Biochemist: The target is the tail terminator: MMITRKTPFAPGAARELLRSTPEFMELVGDDPQRITTRELPDPLRGPCVTIYTGVNRRQNIELSKPRLIVSVWVPAAEILVDQGIDMDPEELSWDVADLAGRIFDRHRQMGRGGGFEFRGVTWRSEWDAGPTTMVDRERGAESPLYRSVIEILMKVGSGPR

The starting minibinder is: HPGLSPAEREAERARLKAELRRIGRRARRVFDELYATYEQGNGPFPPSMSPAEVRAEKARLMRRAERLEAQLEVLRREYLAVQEQLEELEQ

Predicted structure:
């Protein structure tokens, strides 16, 4: 059965997990478009998340164990103030990334409460690294963006049964 | 939603958005408790605790985590239902 093994889009699985997680969605203004596997929204009105595949730290990359780079992007303080947020943007990016990491880490085990479904496949995830904060001046030369990054290890559950 | 004036539609949108936020805040509190419960289960446990006592404590923590997971699932379903209503309103 050459087609019984599927490799679903892991960044999509992570995106949909966060989009369906009320405790996280509050931090992105309850706006699913702020969590993306594509381009960062422009302009940023508050925290946004990008998710893409990363490089495995070992020589052998298994299709069932993709590594994801999850970035939280936060605009400069003056934009946050306009949205009623009185918080340091670097610290906010760290806090949102930390929560995301804890949410993914909750799903380390298969079974009830451990896995999550996407495209007919049960996934596990674990928080592998970060948060690591940085400032991005290339995208916001006059108003920098604050970025915090975590790395997530994903795993596809076995078997269609 | 037929028959809603522009003012009524805006009021309902605001109500639904507030409900999403309320659910999110409740879910955050439950999630924080759940994560702390998992962390307790990872130890360390007091050195005076026997292996049998450690197993019993881990089992207790797992049952607590299961109850908290169930609460999060209820909140997730409520959230998605409100989100669906908001989407219907905005068409």

Structural biologist: All structures and binding effects here are predictions from modelled interfaces, not measurements.

Biochemist: Would the binder swaps R28M and E69S be worth keeping?

Structural biologist: No, predicted binding declines sharply. Binder R28, on helix 1, lies against target E23, L27 and L99 and pairs with E26, while binder E69, on helix 2, pairs with target R106. With both neutralized, the binder cannot be reliably placed. The lost salt bridges probably matter, though their effects can't be separated.

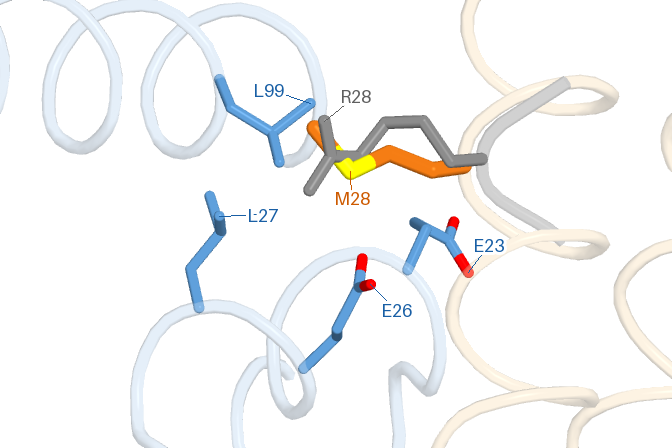
R28M overlaid on the earlier pose near target E23, E26, L27 and L99, with the old side chain gray, the new orange and target residues blue. The close-ups each come from a single predicted structure, whose polar contacts are dashed; only those that persist from model to model count as bonds in the text.

Biochemist: Would you expect G24D to help the binder engage?

Structural biologist: No, it should hinder engagement severely. Binder G24, on helix 1, grazes target P22, E23 and E26, and aspartate leaves no convincing bound arrangement. It may crowd this spot and repel those glutamates.

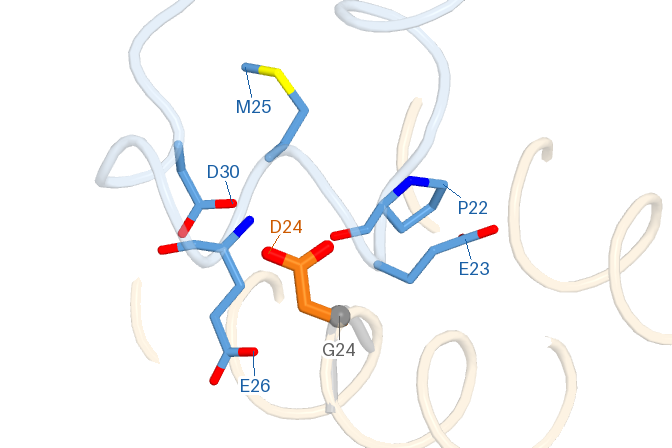
G24D overlaid on the earlier pose near target P22, E23, E26 and D30.

Biochemist: Does N42D hurt binding?

Structural biologist: No, it is predicted to help. Binder N42, further along helix 1, has no lasting partner, whereas the similarly sized but negative aspartate forms a salt bridge with target R112. This becomes the template, the design that swaps build on and are compared with.

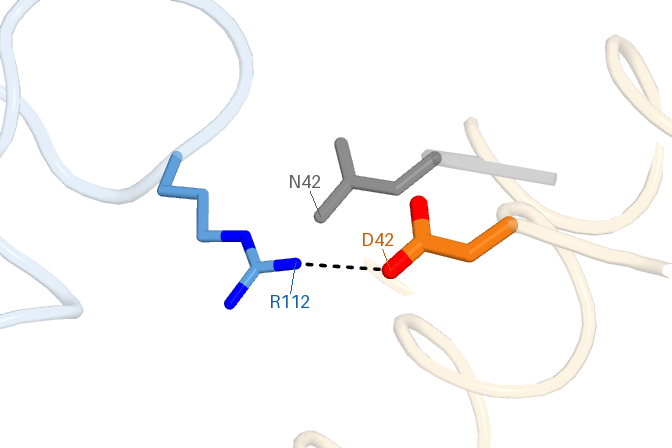
N42D beside target R112.

Biochemist: Do R25H and E69M together tend to improve or spoil binding?

Structural biologist: They are predicted to spoil it badly. On helix 1, binder H25 hydrogen-bonds to target E26, which the arginine only brushes. But methionine cannot keep the salt bridge to target R106, and binder Y38 and D42 both lose target R112. Those losses seem to outweigh the gain.

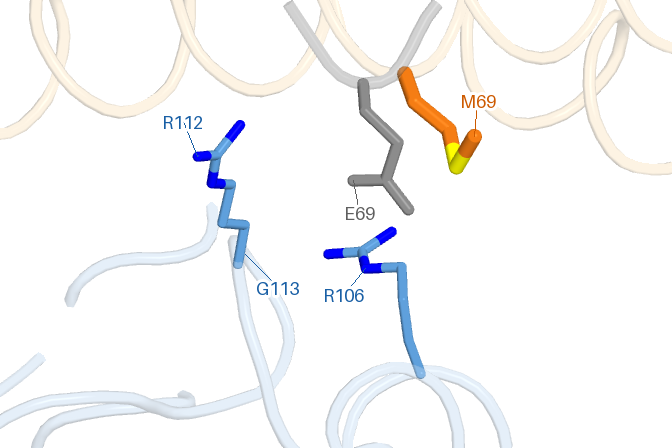
E69M near target R106, R112 and G113.

Biochemist: Does G24K with R28N give the target a stronger partner than the template?

Structural biologist: No, a much weaker one, as modelled. Binder K24 gains salt bridges to target E26 and D30, but the shorter N28 only skims target E23, where arginine packs. The binder shifts: its R76 gains contacts with target L17 and S20, while its L20, A27 and F31 lose target D30, E23 and R102, respectively. New charge pairs apparently don't compensate for the disturbed fit.

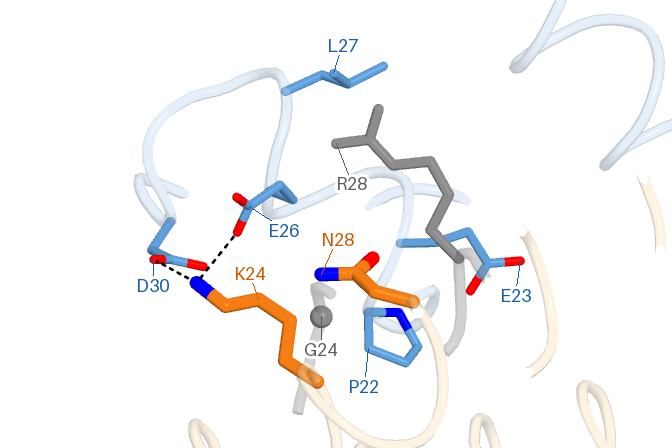
G24K and R28N near target P22, E23, E26 and D30.

Biochemist: With A27S, is binding tightened or loosened?

Structural biologist: Neither, by the look of the prediction. This helix 1 position still rests on target P22 and E23, and serine adds a hydrogen bond to the latter, perhaps merely replacing bonds to water. The template keeps alanine.

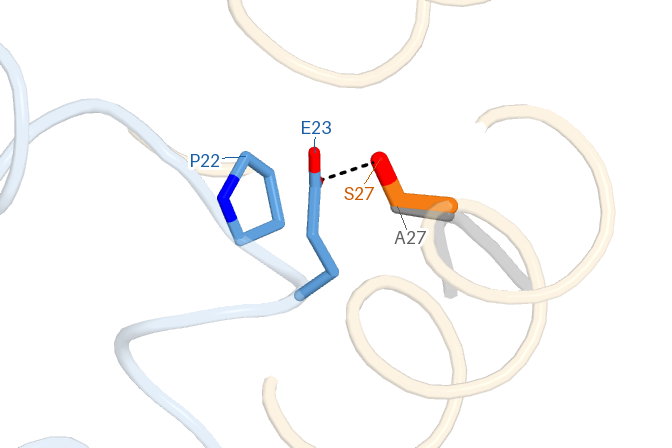
A27S beside target P22 and E23.

Biochemist: If E69R were adopted, would it be worth keeping?

Structural biologist: No, computed binding declines. The salt bridge to target R106 goes, and the new arginine hardly reaches target R112. Although binder Q83 gains a hydrogen bond to target R19's backbone, this round suggests that the arginine-rich patch prefers an acidic partner.

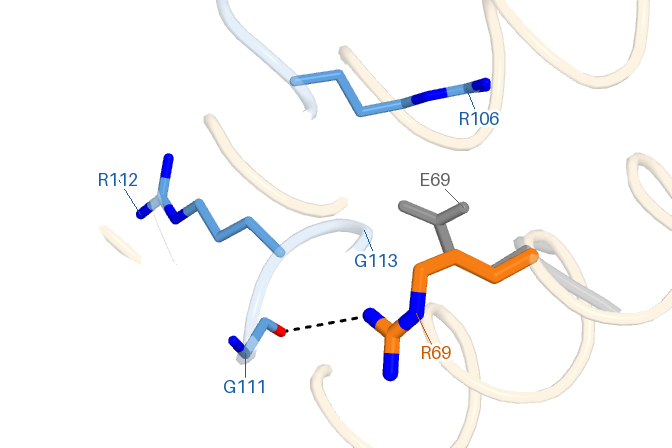
E69R near target R106, G111, R112 and G113.

Biochemist: Would you expect A7G to help engagement?

Structural biologist: No, modelled engagement seems unaffected. This position, early in helix 1, makes no persistent target contact with either residue, and the template stays.

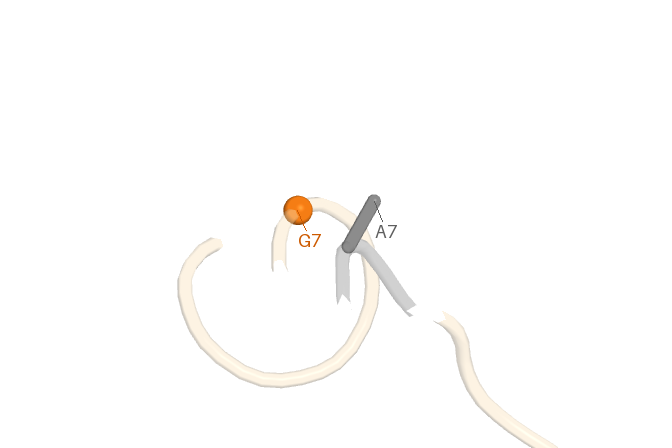
A7G, with no target residue close enough to draw.

Biochemist: Does combining D42Y and L72N hurt binding?

Structural biologist: Yes, it hurts predicted binding. On helix 2, binder N72 hydrogen-bonds to target R106, which leucine only grazes. However, binder Y42 trades the salt bridge with target R112 for a faint touch on Q109. Losing that charge is the likelier cause, though neither swap is isolated.

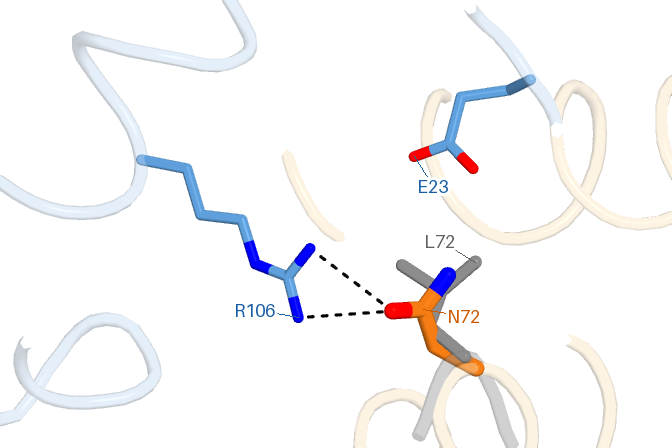
L72N near target E23 and R106.

Biochemist: Do I23L and F31Y tend to improve or spoil binding?

Structural biologist: They spoil it greatly in the prediction. On helix 1, binder L23 retains little of isoleucine's contact with target P22. Binder Y31 keeps target E23 and L99 but loses R102, I103 and R106, and binder E69 loses its salt bridge. The added hydroxyl may fit this snug site poorly, but I23L could share the blame.

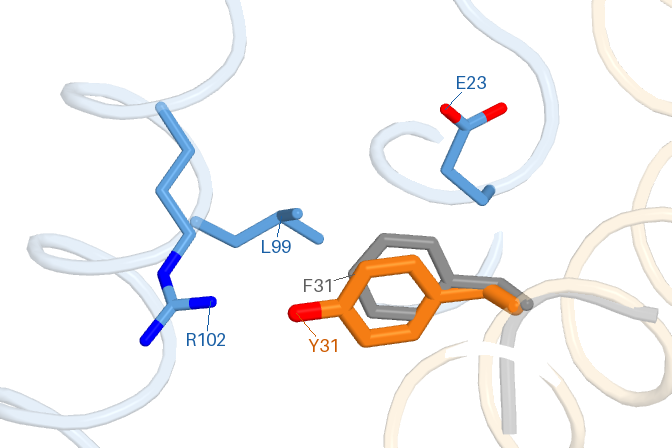
F31Y near target E23, L99 and R102, with the old binder overlaid on the new pose.

Biochemist: Does G3N give the target a stronger partner?

Structural biologist: No, an equivalent one is expected. Neither residue in this binder loop holds on to the target, so the swap isn't carried forward.

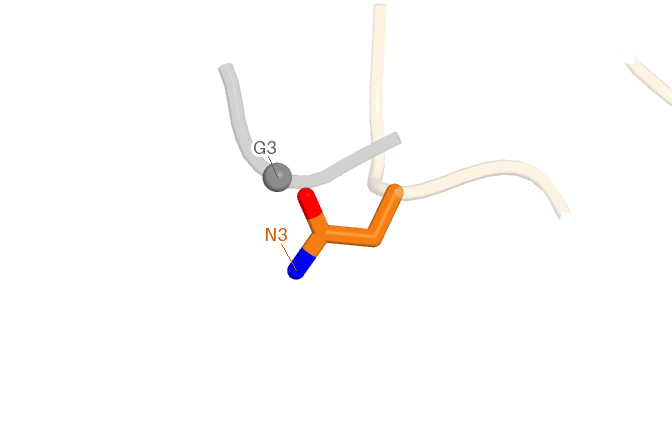
G3N, with no target residue near enough to show.

Biochemist: With R76I, is binding tightened or loosened?

Structural biologist: Loosened considerably, as modelled. Both side chains lean on target P22 from helix 2, so the local contacts don't explain it. Binder E69 loses its salt bridge to target R106, which may point to an indirect effect.

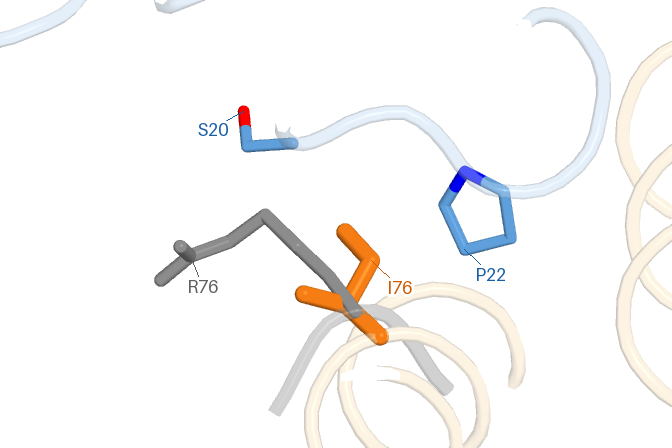
R76I beside target S20 and P22.

Biochemist: Would L72M be worth keeping?

Structural biologist: Not especially; predicted binding barely changes. Both hydrophobic side chains just skim target E23 and R106, and the template keeps leucine.

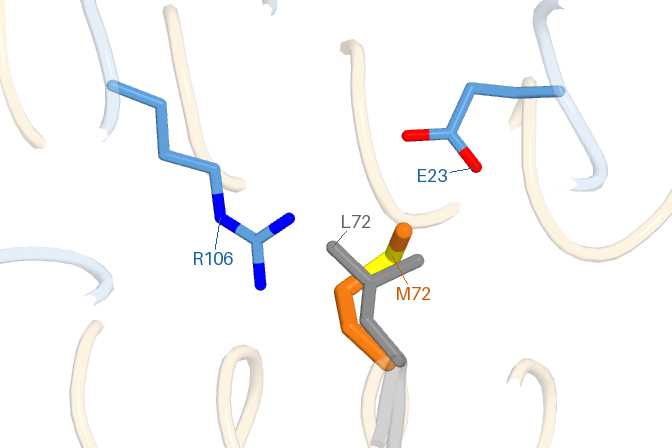
L72M near target E23 and R106.

Biochemist: Would you expect L80F with Q83Y to help the binder engage?

Structural biologist: Yes, the pair is expected to help. On helix 2, binder F80 rests on target S20, as leucine does. Binder Y83 settles against target P32, whereas glutamine only brushes R19, M25 and P32. Binder R28 and Y38 also gain hydrogen bonds to the backbones of target E23 and G113, respectively. Aromatic rings pack well against proline, which may contribute, but neither swap can be credited alone. Both enter the template.

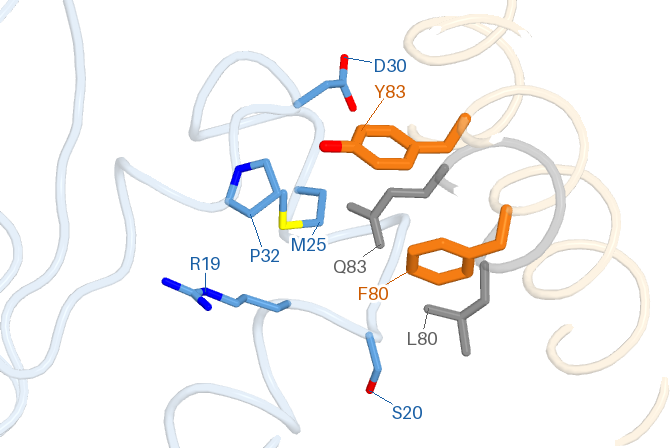
L80F and Q83Y near target R19, S20, M25 and P32.

Biochemist: Does G24S with Y38P hurt binding?

Structural biologist: Yes, computed binding suffers heavily. Binder S24 presses on target P22 and E26 and hydrogen-bonds to D30, but binder L20 loses target D30 and binder R25 loses target E26. Binder P38 gives up tyrosine's contacts with target R112 and G113. Proline may distort helix 1, and serine may crowd the interface; this round can't distinguish the two.

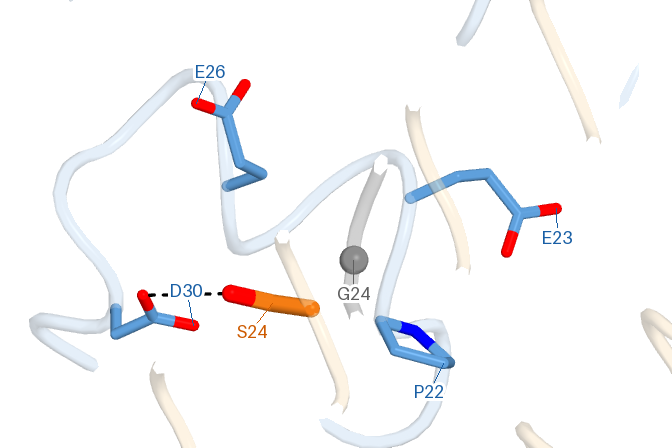
G24S near target P22, E23, E26 and D30.

Biochemist: Does F31K tend to improve or spoil binding?

Structural biologist: It is predicted to spoil it severely. Binder F31 nestles among target E23, L99, R102, I103 and R106, and with lysine no dependable placement emerges. A positive charge probably suits neither the hydrophobic residues nor the flanking arginines.

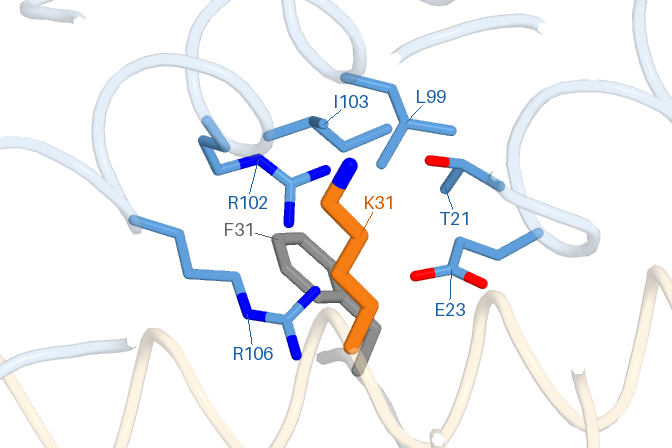
F31K overlaid on the earlier pose near target E23, L99, R102, I103 and R106.

Biochemist: Which design is best overall?

Structural biologist: The one carrying N42D, L80F and Q83Y, predicted to bind far better than the start: HPGLSPAEREAERARLKAELRRIGRRARRVFDELYATYEQGDGPFPPSMSPAEVRAEKARLMRRAERLEAQLEVLRREYFAVYEQLEELEQ

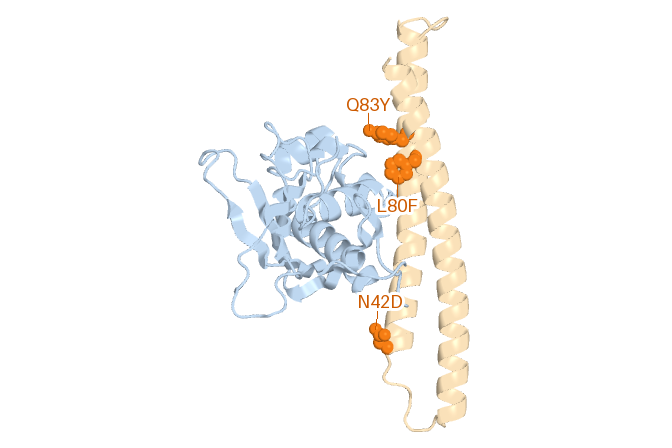
The final complex, with the target pale blue, the binder pale orange and side chains that differ from the start as orange spheres.

Biochemist: What does this target want from a binder?

Structural biologist: The predictions favor a hydrophobic anchor surrounded by matched charges. Binder F31 supplies the anchor against target L99 and I103. Acidic binder residues meet the target's arginines: D32 with R102, D42 with R108 and R112, and E69 with R106. Binder R25 and R28 pair with target E26. Aromatic side chains extend the interface, with binder Y35, Y38, Y79, F80 and Y83 against target R102, R112, P22, S20 and P32, respectively. The roles of binder D32, Y35 and Y79 rest on modelled contacts alone.

The predictions also favor keeping binder G24 and R76. They argue against aspartate at binder position 24, lysine at 31, arginine at 69 and isoleucine at 76 and, less certainly because the swaps come paired, against other side chains at 24, tyrosine at 31 or proline at 38. A new hydrogen bond seems a poor trade when established packing and salt bridges are lost.